# A nanobody against Fluviicola arsenate reductase

An arginine stands out in a loop of the target, arsenate reductase (glutaredoxin) from Fluviicola, just ahead of two prolines and a helix that mixes hydrophobic and charged side chains. The binder is a 119-residue nanobody. All structures and binding outcomes here are computed, and none has been measured.

Target sequence: MKTIIYHNNRCSKSREGLCILEDLGADVEIRDYLLVPPTYEELDGLLKLLKAKPLDIIRQKEEIFIEKYAGKTRTRKQWIQAMMKYPILIERPIVVRGDQAIVGRPPILIKELLDKK

Starting nanobody: QLQLVESGGGLVQAGGSLRLSCTASGRFNMMGWFRQGPGKEREFVALIIIGTGSTYYADSVKGRFTISRDNAKNTLYLQMNSLKSEDTAVYYCAATLNLWFESEDIDYWGKGTRVTVSS

Predicted starting complex, target first:
Amino acid sequence: MKTIIYHNNRCSKSREGLCILEDLGADVEIRDYLLVPPTYEELDGLLKLLKAKPLDIIRQKEEIFIEKYAGKTRTRKQWIQAMMKYPILIERPIVVRGDQAIVGRPPILIKELLDKK
Amino acid sequence: QLQLVESGGGLVQAGGSLRLSCTASGRFNMMGWFRQGPGKEREFVALIIIGTGSTYYADSVKGRFTISRDNAKNTLYLQMNSLKSEDTAVYYCAATLNLWFESEDIDYWGKGTRVTVSS
Repeated sequence: MKTIIYHNNRCSKSREGLCILEDLGADVEIRDYLLVPPTYEELDGLLKLLKAKPLDIIRQKEEIFIEKYAGKTRTRKQWIQAMMKYPILIERPIVVRGDQAIVGRPPILIKELLDKK
Repeated sequence: QLQLVESGGGLVQAGGSLRLSCTASGRFNMMGWFRQGPGKEREFVALIIIGTGSTYYADSVKGRFTISRDNAKNTLYLQMNSLKSEDTAVYYCAATLNLWFESEDIDYWGKGTRVTVSS
């Protein structure tokens, strides 16, 4: 079963998450979401797997969030579009396996996807 | 009013044991413990996922510490065995509604309870 990690190589938690997946022998696909921003359908699907609202996975301490988005009411669609426009806003790493997803912070949480086989 | 109330800290000799308690009101996705040793940053110790009961530990405490929760009493526990001088720290109970468990994103903190391990 393929395991997808939404990965930022400049993020230590994301690198540690990848190491955990590799050490456990998972069949890993790396999704470089900063290089190729997610589509609307991709993010909408990811949020459904996480059982999350868009704001639940938006890094609200980023300067771009504070400057352009903080204190404003937006629709679900508009928040998803914000993450498409500024992928740095997406919390990382996010790991997807089958019909489950988790935010790997701390990275040890990734084992929740593998332990529930 | 949401309060996290810790207890159980104290002075203990190396090799000894302590049990920390944290009474919490409210609903959370995750609860756990962080600690801050002298001159160090606050670091993750252990967490429990409320919905599944799954537990996870920092490498430095794995096998020695056990996190658990008594749902009937709304009380989180940290059983600390085989204590070392390196475990000396202020221990903080933490709870969050977030999908992850990091100190910068914790919603609710306890006041902290001091644990001192003498050699």

Numbering runs sequentially along each chain, not by an antibody scheme. Each mutant is made from, and compared with, the working design, meaning the best so far.

## The helix face and the arginine loop

Problem: What does Y56R do to the starting nanobody?

Solution: Computed binding goes down sharply. Binder Tyr56 lies against Ile108, Leu109, Lys111 and Glu112 of the target helix and hydrogen-bonds to the side chain and backbone of Glu112. With arginine, the nanobody cannot be placed reliably.

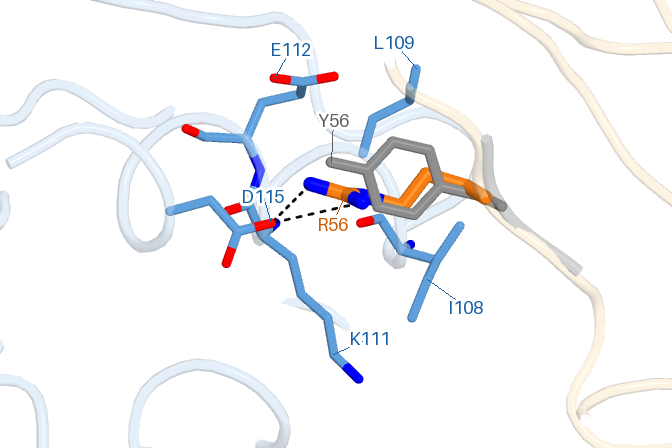
Y56R, with the old side chain gray, the new one orange, and target Ile108, Leu109, Lys111 and Glu112 blue. In every panel, a dashed line is a polar contact in that particular model; the text goes by what most predictions agree on, which may be fewer bonds.

Problem: How does the uncharged Y56Q fare?

Solution: Predicted affinity is far lower, again without a dependable pose. Glutamine and arginine can both form hydrogen bonds, so the helix probably favors the flat ring that both lack.

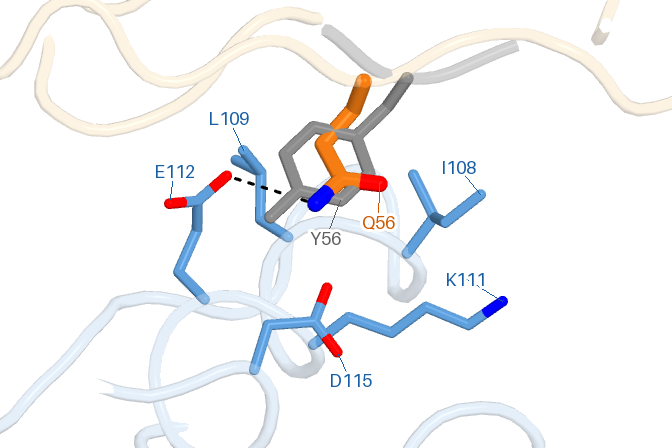
Y56Q beside target Ile108, Leu109, Lys111 and Glu112.

Problem: What follows from W100N, in the binder's third variable loop?

Solution: Computed binding goes up, and this becomes the working design. Binder Trp100 rests against target Asp56, Glu91, Val103 and Arg105, whereas Asn100 keeps the Arg105 contact and hydrogen-bonds to Glu91. The nanobody shifts: its Asn29, Asn98 and Leu99 engage target Asp56, while some packing on target Pro106 and Leu109 is lost. A small polar residue seems to suit these charged surroundings.

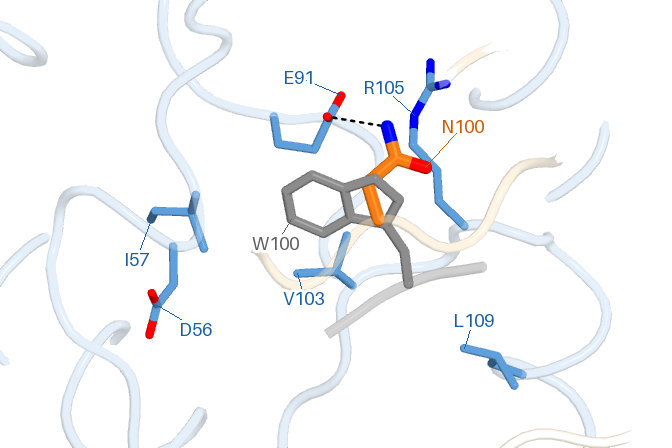
W100N among target Asp56, Glu91, Val103 and Arg105.

## Around target Leu109 and Lys51

Problem: What happens with M30A, in the first variable loop?

Solution: Predicted affinity is lower. Binder Met30 only grazes target Leu109, and alanine has no lasting contact. Binder Thr52 gains contact with target Lys51, but binder Asp107 loses its salt bridge to target Lys61, so the effect may be indirect.

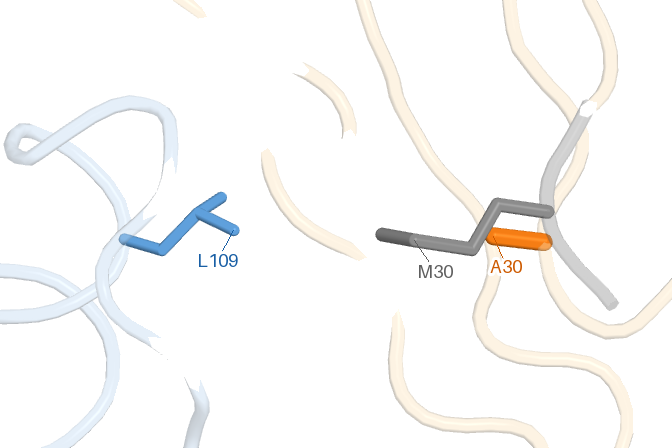
M30A near target Leu109.

Problem: How does I49R compare?

Solution: Computed binding rises greatly, and the change is kept. Binder Ile49 has no steady partner, but Arg49 hydrogen-bonds to the backbone of target Leu50 and Lys51, where a helix ends. Its long, positive side chain plausibly reaches carbonyls exposed there. Binder Phe44 also settles against target Pro106 and Ile108.

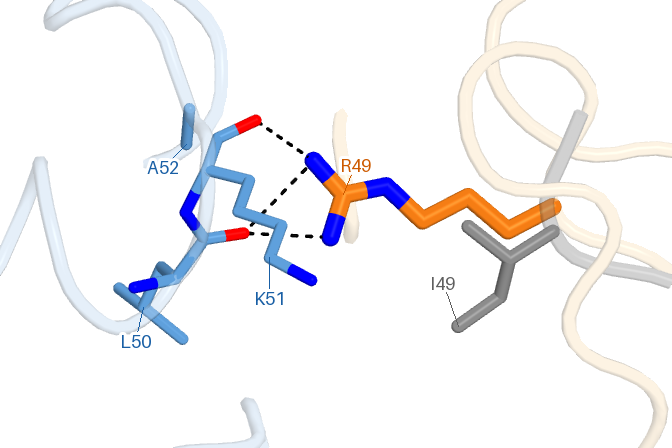
I49R beside target Leu50, Lys51 and Ala52.

## The third variable loop

Problem: What does N98Q+F101Q+E102N do?

Solution: Predicted affinity is much lower, and no reliable pose emerges. In the working design, binder Asn98 touches target Asp56, binder Phe101 bonds backbone to backbone with target Arg105, and binder Glu102 forms a salt bridge with target Lys13. Losing that charge may matter, but no single change can be blamed.

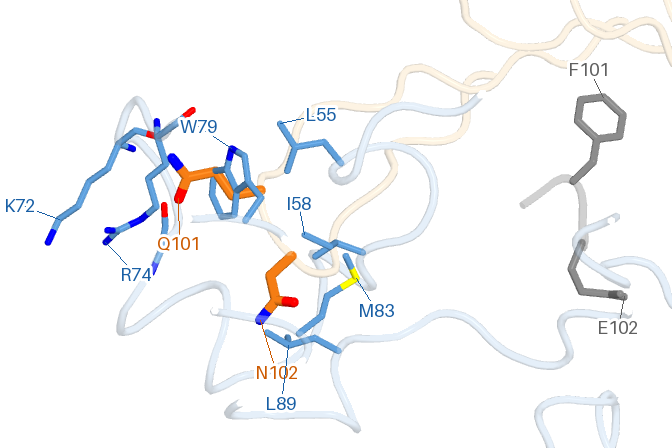
E102N and F101Q, with the mutant laid onto the earlier design's pose and target Leu55, Ile58, Tyr69 and Trp79 drawn.

Problem: How does Y56F+N98S+L99I turn out?

Solution: Computed binding falls steeply. Binder Phe56 still meets target Leu109 and Glu112 but lacks tyrosine's contact with target Ile102, and binder Ser98 lets go of target Asp56. Binder Ile99 touches Asp56 without leucine's backbone hydrogen bond to it or contact with target Val103. Binder Asn29 and Arg49 lose their hydrogen bonds too, suggesting that these modest changes together loosen the whole fit.

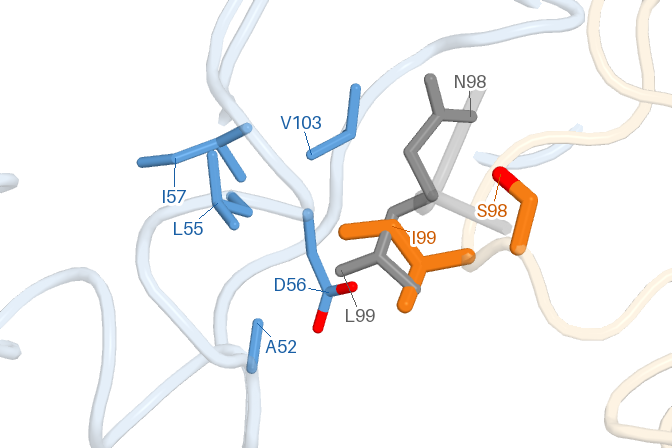
L99I and N98S near target Leu55, Asp56 and Val103.

Problem: What about T52S+L99I+F101W?

Solution: Predicted affinity is far lower, and the placement becomes uncertain. Beforehand, binder Thr52 just brushes target Lys51, while binder Leu99 and Phe101 bond to the backbones of target Asp56 and Arg105. Altered branching or bulk might disturb those bonds, though the effects cannot be separated.

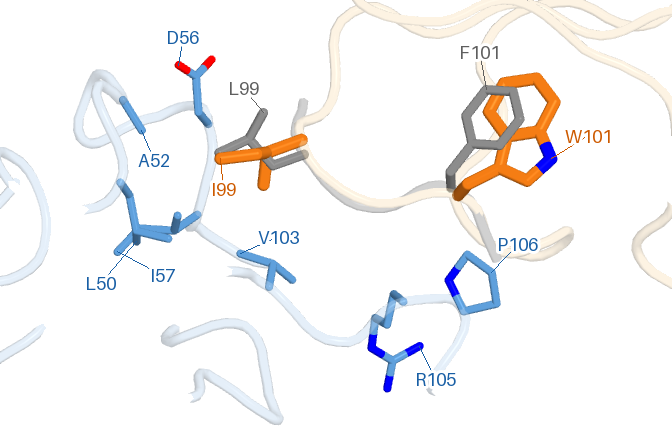
L99I and F101W with target Asp56, Val103, Arg105 and Pro106.

Problem: What comes of L99Y+E102D+D105M?

Solution: Computed binding drops heavily, despite new contacts. Binder Tyr99 keeps leucine's interactions and adds target Ala52 and the Lys51 backbone. Binder Asp102 pairs with target Arg105 as well as Lys13, and binder Thr55 and Glu104 gain polar contacts. Binder Met105, however, trades aspartate's salt bridge to target Arg105 for contact with target Lys61, a loss that may outweigh the gains.

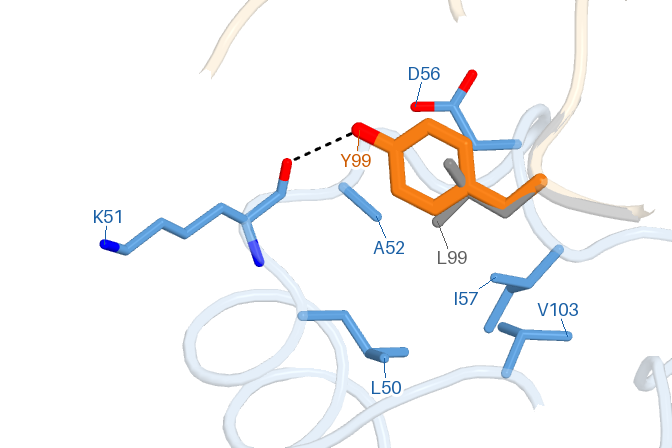
L99Y among target Lys51, Ala52, Asp56 and Val103.

Problem: What does D105L do on its own?

Solution: Predicted affinity is much lower. Binder Asp105 forms a salt bridge with target Arg105, whereas leucine hardly reaches that residue or target Lys61. The two side chains are similar in shape, which points to the negative charge as the important feature.

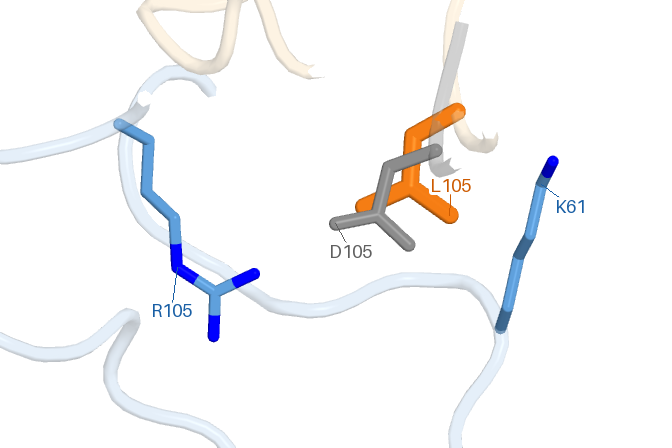
D105L beside target Lys61 and Arg105.

Problem: How does L99K fare?

Solution: Computed binding goes far down. Binder Leu99 lies against target Asp56 and Val103 and bonds to the Asp56 backbone, while lysine bonds to the target Lys51 backbone instead. The nanobody moves: its Asn29 releases Asp56, and its Arg49 leaves the backbone of target Leu50 and Lys51 for target Glu112. Leucine apparently helps set the pose.

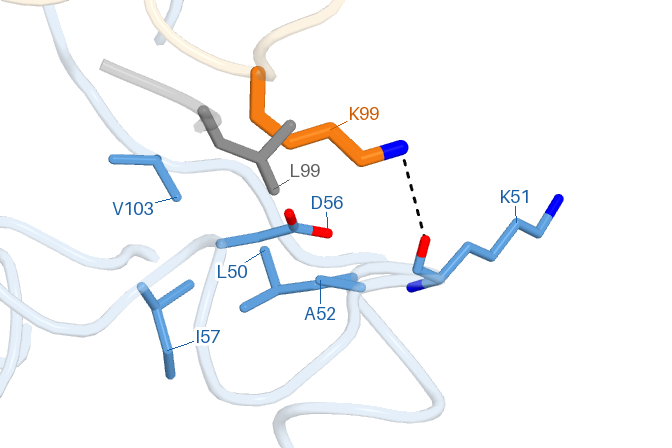
L99K near target Leu50, Lys51, Asp56 and Val103.

Problem: What does the opposite charge, L99D, give?

Solution: Predicted affinity is far lower, with no trustworthy pose. Aspartate would put a negative charge beside target Asp56 and take hydrophobic cover from target Val103, both probably unfavorable.

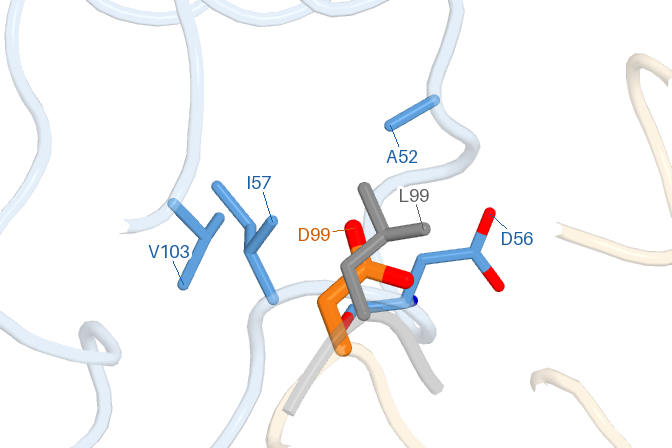
L99D with target Ala52, Asp56, Ile57 and Val103.

Problem: What is the effect of E102W?

Solution: Computed binding goes down. Binder Glu102 touches target Lys13 and Pro106 and pairs with the lysine's charge. Tryptophan touches both and adds target Arg105, but the extra surface seemingly cannot replace the salt bridge.

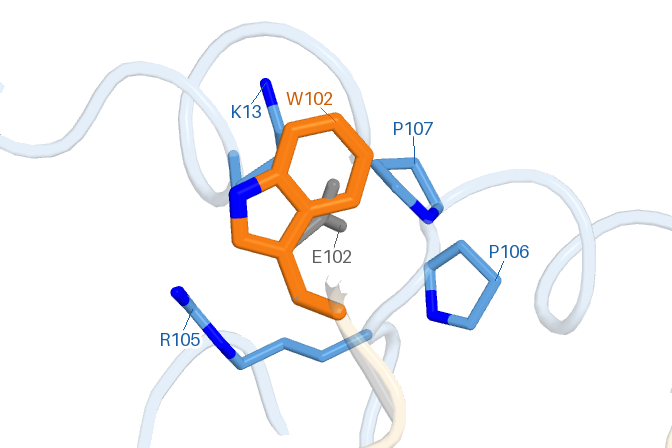
E102W beside target Lys13, Arg105 and Pro106.

## Across the site, from target Asp56 to Lys13

Problem: How does F28P+M31L+N98T compare?

Solution: Predicted affinity is higher, and all three changes enter the working design. Binder positions 28 and 31 have no steady target contact before or after, and binder Thr98 meets target Asp56 as asparagine does. Binder Asp107 loses a salt bridge to target Lys61. The contacts do not explain the gain.

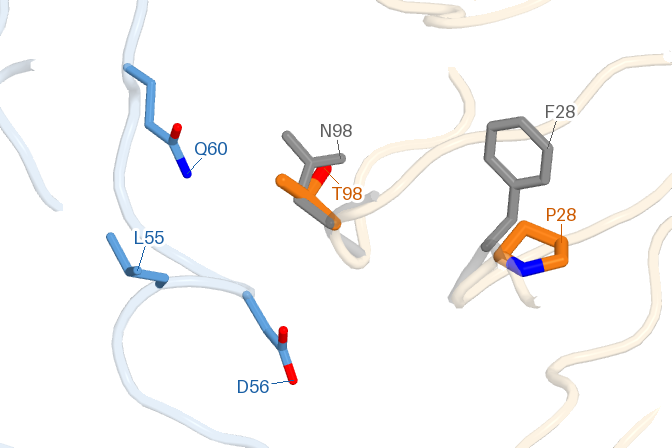
N98T and F28P, with target Leu55, Asp56 and Gln60.

Problem: What happens when R49I restores the original residue?

Solution: Computed binding falls sharply. Isoleucine cannot make the hydrogen bonds that binder Arg49 donates to the backbone of target Leu50 and Lys51, and binder Asn100 loses its bond to target Arg105. The reversal supports a direct role for Arg49.

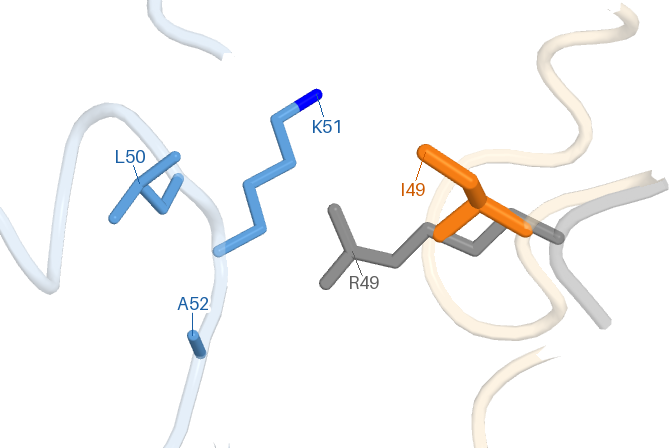
R49I beside target Leu50, Lys51 and Ala52.

Problem: Where does T98Y+L99M+D105Y lead?

Solution: Predicted affinity is lower. Binder Met99 preserves leucine's contacts, but binder Tyr98 only skims target Leu55 and Asp56. Binder Tyr105 gives up aspartate's salt bridges to target Lys61 and Arg105. That loss is a likely contributor, given D105L, although this mutant does not isolate it.

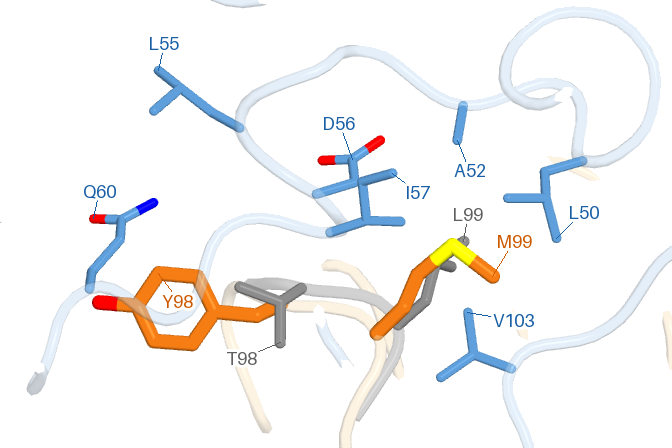
L99M and T98Y among target Leu55, Asp56 and Val103.

Problem: What does E102D do alone?

Solution: Computed binding is essentially unchanged, so binder Glu102 stays. Aspartate retains the contacts with target Lys13, Arg105 and Pro106, including the Lys13 salt bridge. It adds a bridge to Arg105, while binder Asn100 loses its hydrogen bond there. Charge appears to matter more than length.

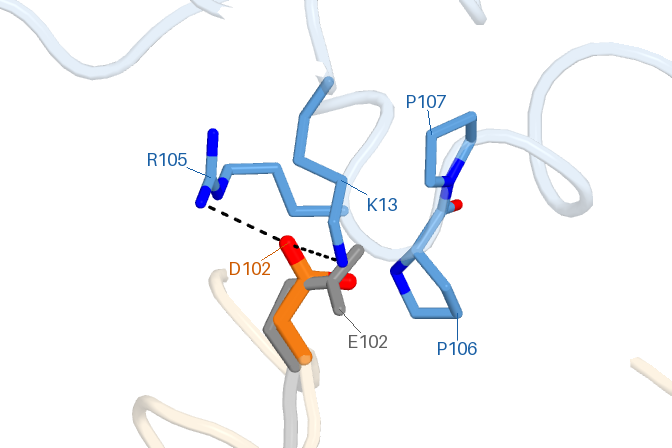
E102D beside target Lys13, Arg105 and Pro106.

## The whole interface

The best design carries F28P+M31L+I49R+N98T+W100N, and its predicted affinity is far higher than the starting nanobody's.

Final sequence: QLQLVESGGGLVQAGGSLRLSCTASGRPNMLGWFRQGPGKEREFVALIRIGTGSTYYADSVKGRFTISRDNAKNTLYLQMNSLKSEDTAVYYCAATLTLNFESEDIDYWGKGTRVTVSS

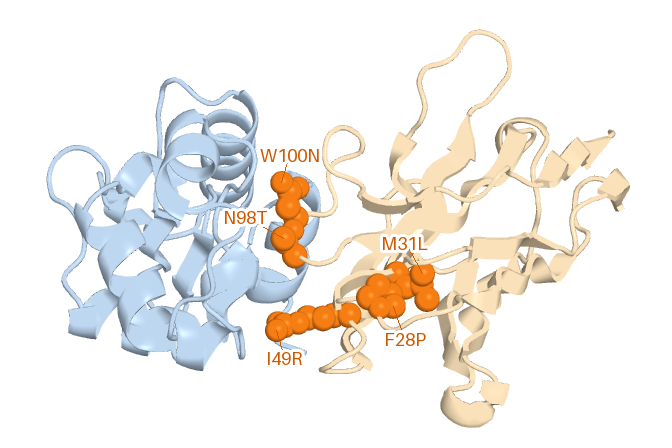
The final complex, with the target pale blue, the binder pale orange and side chains that differ from the start as orange spheres.

The predictions favor a binder that combines hydrophobic packing with hydrogen bonds to the target's backbone. Binder Tyr56 and Phe44 lay aromatic rings on the helix around target Leu109, and binder Leu99 covers target Val103. Binder Arg49 reaches the backbone of target Leu50 and Lys51, while the backbones of binder Leu99 and Phe101 pair with those of target Asp56 and Arg105.

Around target Arg105, they favor a small polar residue at binder position 100 and acids at 102 and 105, facing target Glu91, Lys13 and Lys61 respectively. On the binder, they disfavor flexible polar residues at 56, either charge at 99, alanine at 30, isoleucine at 49, and hydrophobic replacements for the two acids.